# Editing a nanobody against a DUF6624 protein

## The starting design

The design is a 118-residue nanobody set against a DUF6624 domain-containing protein from Micromonospora, possibly just one domain of it. All structures here are computed, and every change in binding is a prediction rather than a measurement.

Target sequence: MSYLIPLLGVPGRRRSRPPCPGREALELLRAAVADGQASPGNLAYLEDRVAVAQGEPQTYGTQVRCGARGPVPATPIRDEAAVDSRRATAGLQPLAAYLSEMAAICAESEDQPLD

Starting nanobody, numbered sequentially rather than by an antibody scheme: QVQLVESGGGLVQPGGSLRLSCAASGFTLSDYTVNWYRQVPGQGLEWVTSILTSGKTVYADSVKGRFTVSRDNPKSTVSLQMNSLKPEDTGVYYCMANKPFHPGGSHWGQGTQVTVSS

Here is the predicted structure of the unmutated complex.
């Protein structure tokens, strides 16, 4: 792994690690969204994918898997009571509508890859 | 030109009814989920109900049994029938259309005011 730009910063209590490829892509996509060059919805999916890969709670609930009783979040959703506001800001459909669509997909296939 | 326009808002007394409409132009509404949100001053957006491309409906617990969403794809409209209205239903109601599983490309209306007050 390599760093594109040297970090000019104060040493913290935690040692800096080289960014994982997902984390580096996330930083670039955040900048692109801030400049109006990329979709907030794509950023939301990437943020959740990185969180799930780290075993951390999701922010938007975009990462689900087909369980025995329909779709389940891959990891818990952070502050789920506010998730629909966050999803709306990112241009994503409400969580209940999303899970209802996923339920139909799960019923048609025992394993449905998530995009 | 893609457009969603809400209408039917107004002032109504508690216990009354209103019917909101969301009219689409410039795109094929039947390919879209249509969602209703509301916003009360000082609070974030609250999801109210959705109607999927299949016609399946989903409701927030706070409105189940009182609100009914329906779609008329030939007329490119979605309607929200609101019965037994309460002061806490007051807010600006927005419709939003999205294609399932597409992280971009949602379309928003401008909103219509609903006020429930004695």
């Amino acid at each position: 792994m390599s760093y594109l730009i040297p970090l000019l910063g104060v040493p913290g209590r935690r040692r800096s690690r080289p960014p994982c490829p997902g984390r580096e892509a996330l930083e670039l996509l955040r900048a692109a969204v801030a400049d109006g060059q990329a979709s907030p919805g794509n950023l939301a999916y990437l943020e959740d994918r990185v969180a799930v890969a780290q075993g951390e709670p999701q922010t938007y609930g975009t990462q689900v898997r087909c369980g025995a009783r329909g779709p389940v979040p891959a990891t818990p959703i952070r502050d789920e009571a506010a998730v629909d506001s966050r999803r709306a800001t990112a241009g994503l459909q409400p969580l209940a509508a999303y899970l209802s669509e996923m339920a139909a997909i799960c019923a048609e296939s025992e394993d449905q890859p998530l995009d | 030109q893609v457009q969603l326009v809400e209408s039917g808002g107004g002032l109504v007394q508690p216990g009354g009814s209103l019917r909101l409409s969301c009219a689409a132009s410039g795109f094929t509404l039947s390919d879209y989920t249509v969602n209703w949100y509301r916003q009360v001053p000082g609070q974030g957006l609250e999801w109210v109900t959705s109607i999927l491309t299949s016609g399946k409906t989903v409701y927030a617990d706070s409105v189940k049994g009182r609100f009914t969403v329906s779609r008329d794809n030939p007329k490119s409209t979605v309607s929200l029938q609101m019965n037994s209205l309460k002061p806490e239903d007051t807010g600006v109601y927005y419709c939003m259309a999205n294609k399932p599983f597409h992280p971009g490309g949602s379309h928003w209306g401008q909103g219509t005011q609903v006020t429930v007050s004695s």

The nanobody covers the target's Gly91–Pro94 loop and neighbouring helices. Its framework residues Tyr37, Trp47 and Trp108 together cover target Asp84, Ala88, Pro94 and Ala96. In CDR2, Leu52 lies against the target helix bearing Ala97, Ser100 and Glu101, and Lys56 hydrogen-bonds to that serine. In CDR3, Asn98 hydrogen-bonds to target Gln93, Phe101 rests on target Tyr98, Glu101, Met102 and Ile105, and Pro103 meets target Gly41, Asn42 and Tyr45.

Each step edits the nanobody, starting from the best design so far, and is compared with that design.

## Step 1: p.Asn35Ser + p.Ser50Arg + p.Lys56Met + p.Asn98Thr

The predicted loss is large, and no reliable pose emerges. Methionine cannot reproduce the hydrogen bond from Lys56 to target Ser100, and threonine may not reach target Gln93 as Asn98 does. The edits also shorten a CDR1 contact with target Pro94 and put a bulky CDR2 arginine nearby. Any of these could contribute.

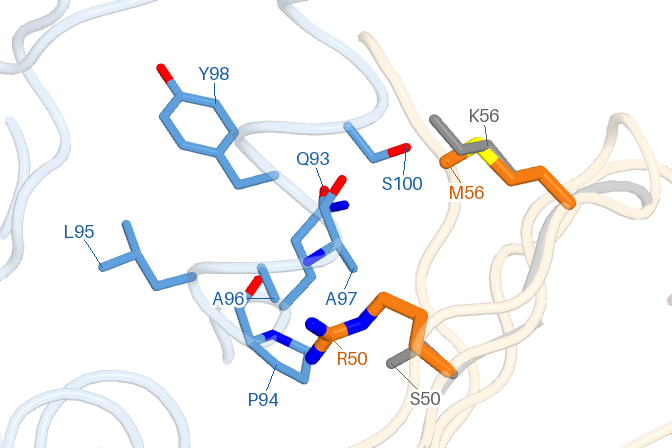
p.Ser50Arg and p.Lys56Met on the earlier pose near target Pro94, Ala97 and Ser100, with old side chains gray, new ones orange and target residues blue. Only one of the repeated predictions is pictured each time, with dashes for its possible hydrogen bonds; the discussion ignores those that don't recur across predictions.

## Step 2: p.Asn98Gln + p.Pro100Asn

This CDR3 pair scores far below the best design so far, leaving the pose uncertain. Glutamine keeps the amide that bonds to target Gln93 but holds it one carbon farther out. Replacing Pro100, which touches target Glu101, may also loosen the loop.

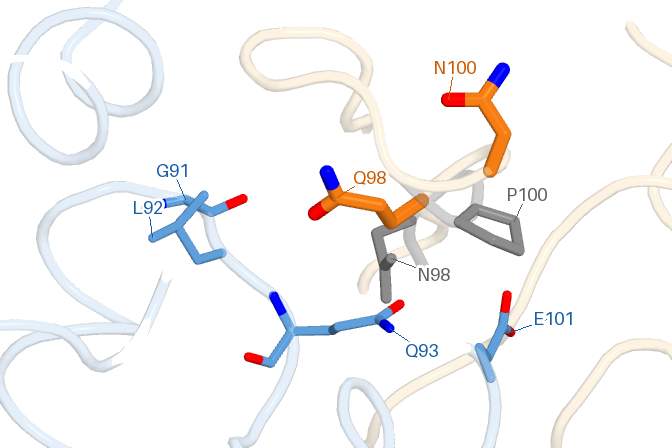
p.Asn98Gln and p.Pro100Asn with target Gln93 and Glu101.

## Step 3: p.Thr33Asn

Predicted binding is stronger, and the edit is carried forward. In CDR1, Thr33 only grazes target Gln93, Ala97 and Glu101, whereas Asn33 hydrogen-bonds to both Gln93 and Glu101. An amide can donate and accept at once, which suits these polar partners. The bonds apparently outweigh some lost packing by the nanobody's Leu52, Pro100 and Phe101.

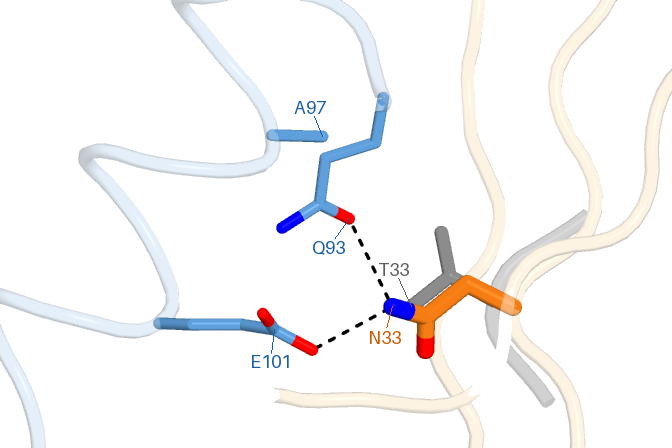
p.Thr33Asn with target Gln93, Ala97 and Glu101.

## Step 4: p.Ser106Leu

The modelled interface deteriorates, so serine stays. Both side chains sit against target Gly91 from CDR3, and the contacts alone do not explain the loss. Exposed loop backbone may simply offer little to a hydrophobic residue.

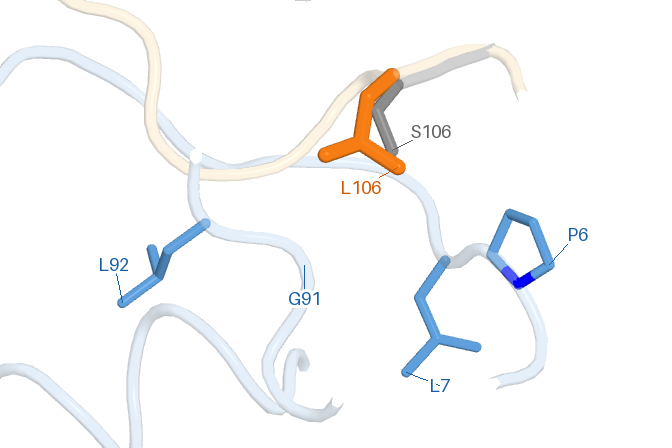
p.Ser106Leu near target Gly91 and Leu92, with the old binder laid onto the new pose.

## Step 5: p.Asn33Arg + p.Phe101Trp + p.Pro103Val + p.Ser106Thr

The combination is predicted to be severely damaging, with no dependable pose. Arginine replaces the amide bridging target Gln93 and Glu101, and tryptophan needs more room beside target Ile105. Valine removes the proline ring from target Gly41 and Tyr45, while threonine adds a branch near target Gly91. Their effects cannot be separated.

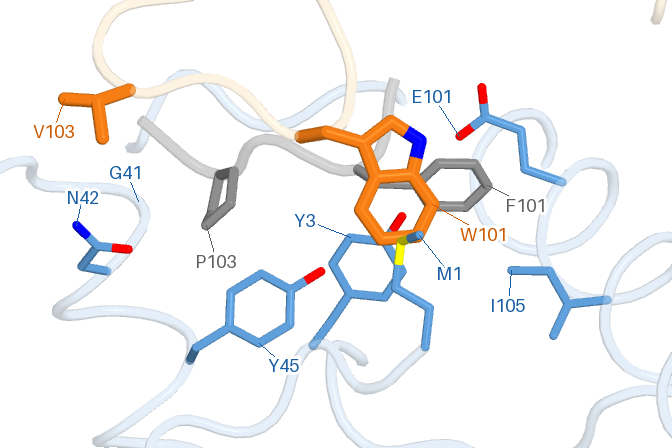
p.Pro103Val and p.Phe101Trp on the earlier pose near target Gly41, Tyr45 and Ile105.

## Step 6: p.Thr53Arg + p.Val58Ile + p.Gly105Asp + p.Ser106Asn

The variant scores above the best design so far, and all four edits are kept. In CDR2, Ile58 settles against target Ala96 and Ala97, where valine hardly reaches the helix, and Arg53 just brushes target Glu101. In CDR3, Asn106 adds a hydrogen bond to the backbone of target Gly91, while Asp105 has no lasting contact. The nanobody's Leu52 and Pro100 regain packing. The new contacts plausibly help, but the credit belongs to the group.

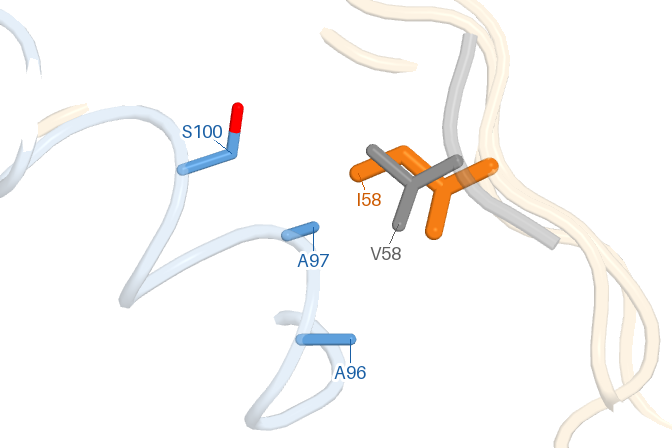
p.Val58Ile with target Ala96, Ala97 and Ser100.

## Step 7: p.Asn33Ser + p.Asn106Ser

Predicted binding is much weaker, and both asparagines stay. Ser33 retains the bond to target Glu101 but loses the one to target Gln93. Ser106 still bonds to target Gly91 but no longer packs against it. Each shorter side chain seems to do only part of the job.

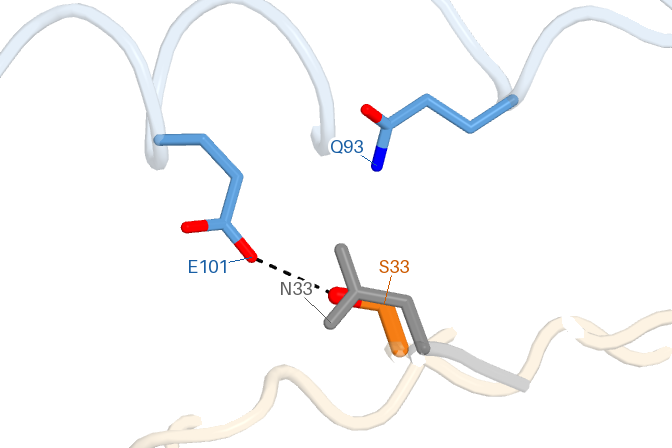
p.Asn33Ser with target Gln93 and Glu101.

## Step 8: p.Asp31Ser + p.Gly104Glu

This pair is predicted to be advantageous and is carried forward. Position 31 in CDR1 has no stable target contact either way, and Glu104 in CDR3 only skims target Ser39 and Asn42, as glycine does. The nanobody's Trp47 even loses touch with target Ala96. These contacts leave the gain unexplained, though replacing glycine might steady the loop.

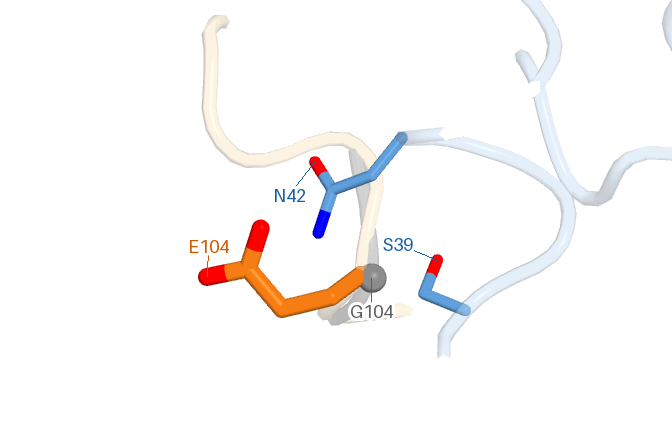
p.Gly104Glu with target Ser39 and Asn42.

## Step 9: p.Asn33Thr + p.Ile58Val + p.Met96Pro + p.Phe101Leu

A large predicted loss follows, and the binder cannot be placed with confidence. The first two edits restore residues that earlier barely reached the target. Leucine removes the aromatic ring from target Glu101, Met102 and Ile105, and proline may distort the base of CDR3 near the target's Gly91 loop.

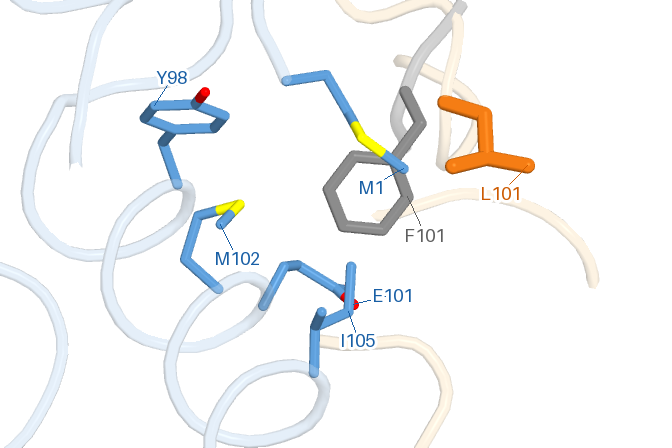
p.Phe101Leu on the earlier pose near target Glu101, Met102 and Ile105.

## Step 10: p.Asn33Thr + p.Ser50Phe + p.Met96Gln + p.Asn98Ser

The design scores far below the best so far and has no trustworthy pose. Both asparagines that bond to target Gln93 are replaced, and position 96, beside the same loop, turns polar. Phenylalanine may also crowd target Pro94 and Ala97, which Ser50 only just touches.

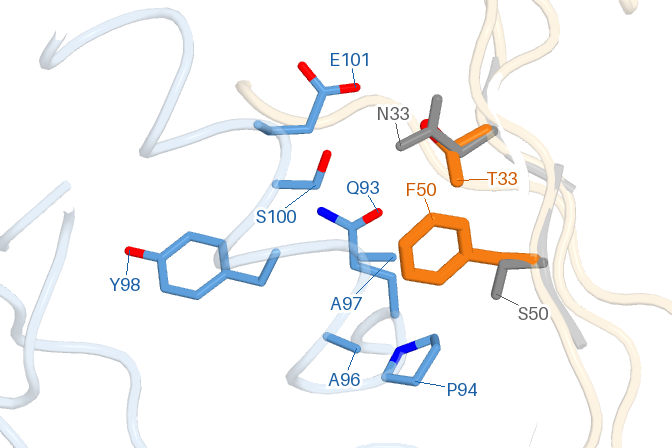
p.Ser50Phe and p.Asn33Thr on the earlier pose near target Gln93, Pro94, Ala97 and Glu101.

## Step 11: p.Arg53Thr + p.Ile58Val + p.Glu104Gly + p.Asn106Ser

These reversions make the modelled interface deteriorate sharply. In the best design so far, Arg53 now forms a salt bridge with target Glu101, which threonine cannot replace. Val58 gives up the packing on target Ala96 and Ala97. Ser106 keeps its hold on target Gly91 and Gly104 remains peripheral, so the CDR2 losses are the likelier explanation.

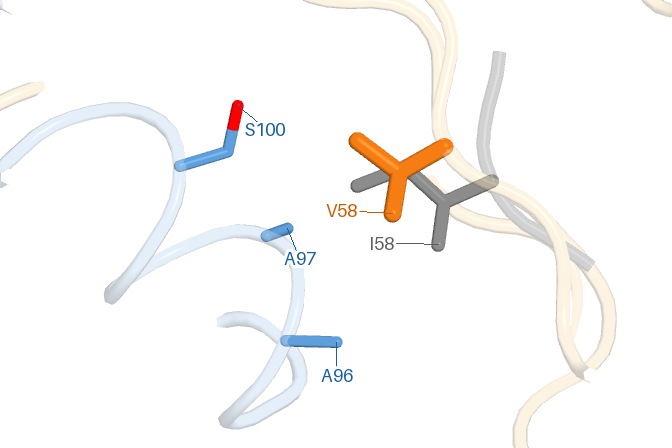
p.Ile58Val with target Ala96, Ala97 and Ser100.

## Step 12: p.Arg53Phe + p.Asn98Glu

Predicted binding is far weaker, without a credible pose. Phenylalanine cannot pair with the charge of target Glu101. Glutamate at 98 swaps the neutral partner of target Gln93 for a longer, charged group that may be costly to bury.

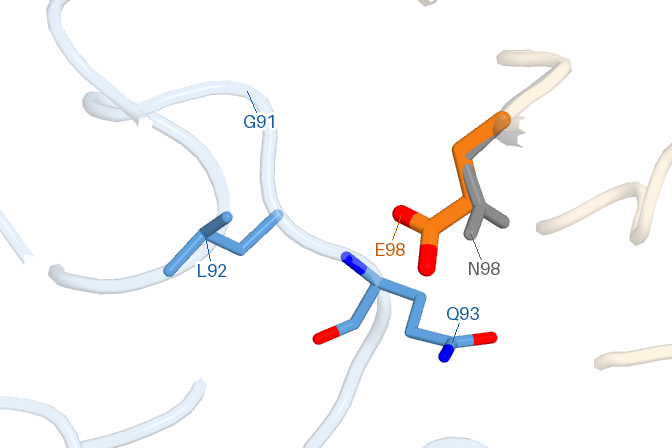
p.Asn98Glu on the earlier pose near target Gly91, Leu92 and Gln93.

## Step 13: p.Glu104Gly + p.Asn106Thr

The result is a predicted loss. Thr106 touches target Gly91 without asparagine's hydrogen bond, although Gly104 gains a backbone-to-backbone bond there. Packing also shifts: the nanobody's Asn35 and Leu45 lose contact with target Gln93 and Ala88 respectively, while its Tyr37 and Trp47 gain contacts. The exchange appears unfavourable overall.

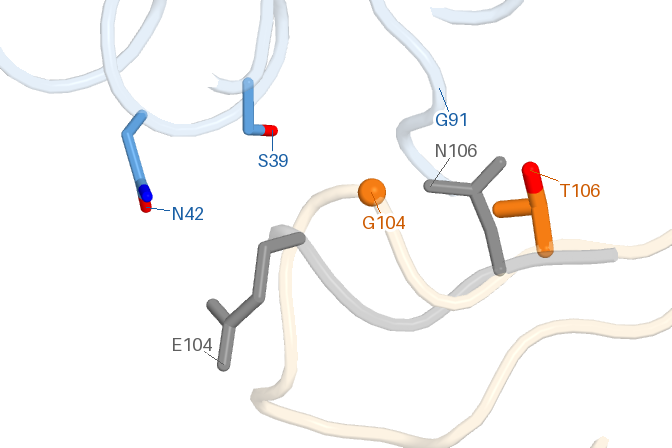
p.Glu104Gly and p.Asn106Thr with target Ser39, Asn42 and Gly91.

## Step 14: p.Asn98Tyr + p.Phe101Ile

This CDR3 pair is predicted to be highly damaging, and the pose is unresolved. Tyrosine is probably too bulky for asparagine's place against target Gln93. Branched isoleucine may also cover target Met102 and Ile105 less well than a flat ring.

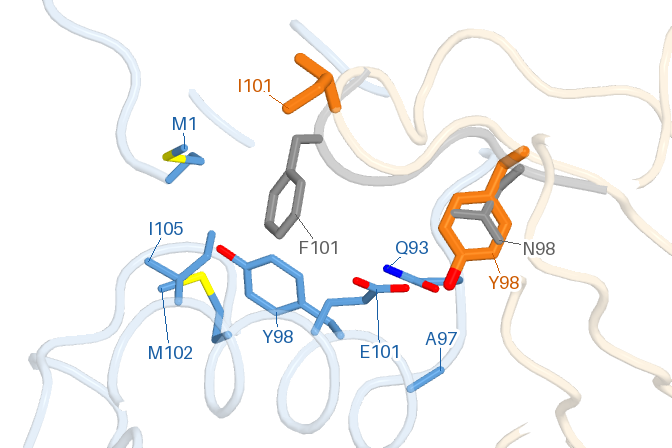
p.Phe101Ile and p.Asn98Tyr on the earlier pose near target Gln93, Met102 and Ile105.

## Step 15: p.Leu52Arg

This single edit brings a large predicted loss and no convincing pose. Leu52 in CDR2 rests on the methyl group of target Ala97. A long, charged side chain presumably fits that nonpolar spot poorly, even with the acidic target Glu101 nearby.

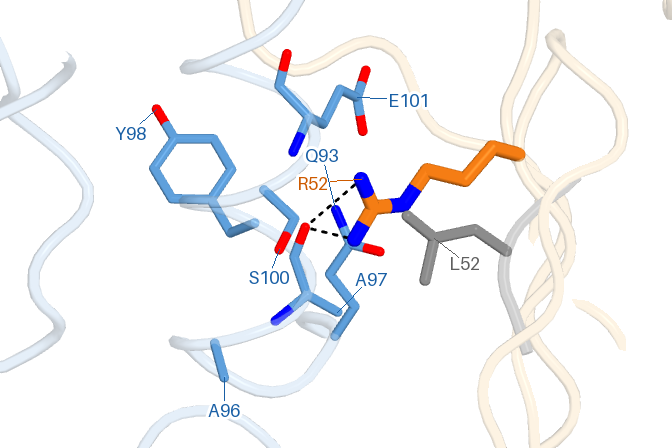
p.Leu52Arg with target Ala97, Ser100 and Glu101.

## Step 16: p.Asn33Ser + p.Pro100Leu + p.Glu104Gly + p.Asn106Ser

The modelled interface deteriorates markedly. Leu100 adds packing on target Tyr98, Ser106 keeps its contacts with target Gly91, and Gly104 hardly touches the target. However, target Gln93 loses its hydrogen bonds from both position 33 and the unedited Asn98. Extra hydrophobic contact seems a poor substitute for them.

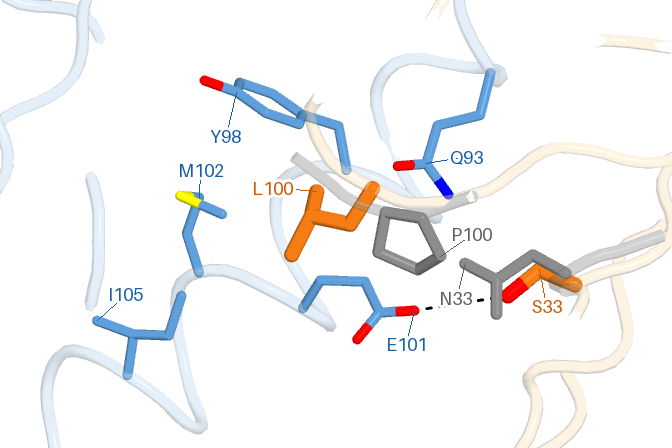
p.Pro100Leu and p.Asn33Ser with target Gln93, Tyr98 and Glu101.

## Step 17: p.Met96Tyr + p.Pro100Ser + p.Phe101Leu + p.Glu104Ser

Predicted binding is much weaker, and the pose shifts. Tyr96 gains a hydrogen bond to the backbone of target Gly91, but neither new serine holds a contact. Leu101 lies against target Tyr45, away from the helix that phenylalanine covers, and the nanobody's Asn98 loses its bond to target Gln93. CDR3 appears to have lost its seating.

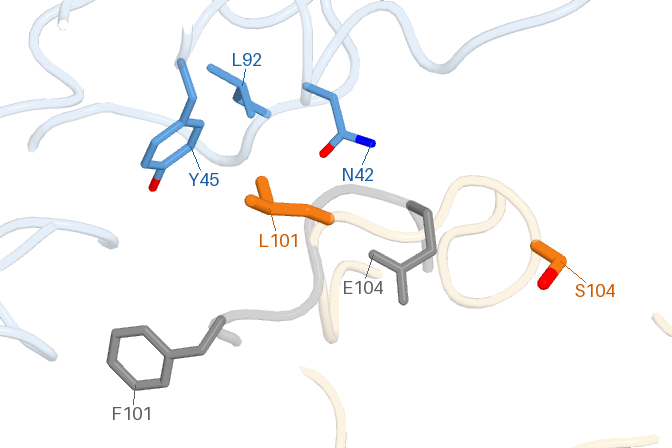
p.Phe101Leu and p.Glu104Ser near target Asn42, Tyr45 and Leu92, with the old binder laid onto the new pose.

## Step 18: p.Ile58Arg

The variant scores far below the best design so far. Arginine only grazes the helix where isoleucine packs on target Ala96 and Ala97, and the nanobody's Lys56 loses its bond to target Ser100. The alanines probably favour a compact hydrophobic partner, and the added positive charge may displace the lysine.

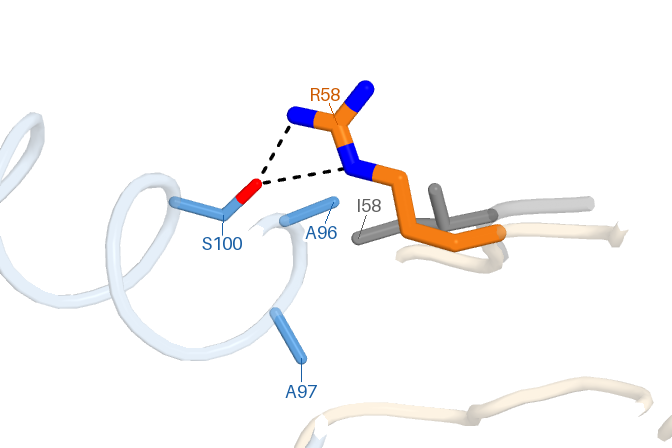
p.Ile58Arg with target Ala96, Ala97 and Ser100.

## Step 19: p.Ser50Ala + p.Met96Trp

The predicted loss is large, with no reliable pose. Ser50 lies only lightly against target Pro94 and Ala97, as Met96 does against target Gly91–Gln93. Tryptophan may overfill the space beside that loop, but the missing serine hydroxyl could matter too.

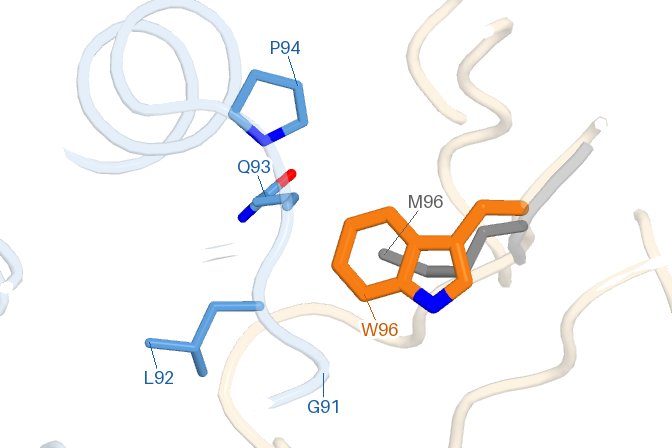
p.Met96Trp with target Gly91, Leu92, Gln93 and Pro94.

## The final design

The best design overall comes from step 8 and carries p.Asp31Ser + p.Thr33Asn + p.Thr53Arg + p.Val58Ile + p.Gly104Glu + p.Gly105Asp + p.Ser106Asn. It scores far above the start, and its interface is predicted with confidence.

Final sequence: QVQLVESGGGLVQPGGSLRLSCAASGFTLSSYNVNWYRQVPGQGLEWVTSILRSGKTIYADSVKGRFTVSRDNPKSTVSLQMNSLKPEDTGVYYCMANKPFHPEDNHWGQGTQVTVSS

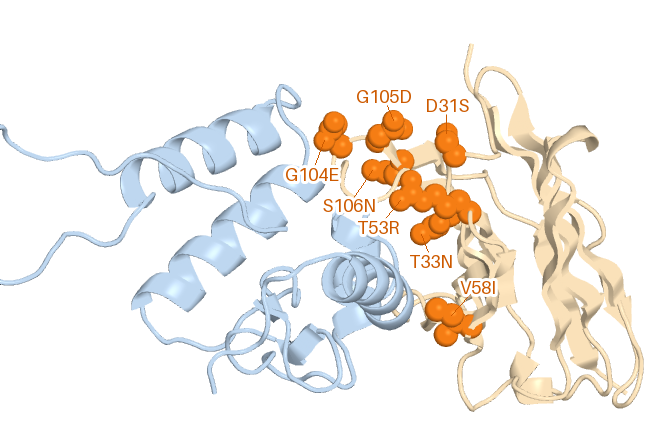
The final complex, with the target pale blue, the binder pale orange and side chains that differ from the start as orange spheres.

## What this target wants from a binder

The predictions favour polar partners for the target's loop and its Glu101. Binder Asn33 bridges target Gln93 and Glu101, Asn98 also bonds to that glutamine, and Asn106 bonds to the backbone of target Gly91. Binder Arg53 pairs with target Glu101, and Lys56 with target Ser100.

Along the helices, they favour nonpolar side chains: binder Leu52 and Ile58 over target Ala96 and Ala97, Phe101 over target Met102 and Ile105, and Pro103 against target Gly41 and Tyr45. Framework Tyr37, Leu45, Trp47 and Trp108 complete the surface around target Ala88 and Pro94.

Single edits argue most directly against arginine at binder positions 52 and 58, leucine at 106 and a return to threonine at 33. Every variant altering binder Ser50, Met96, Asn98, Pro100 or Phe101 also brings a large predicted loss, but these positions change only alongside others, so the case for preserving each is less certain.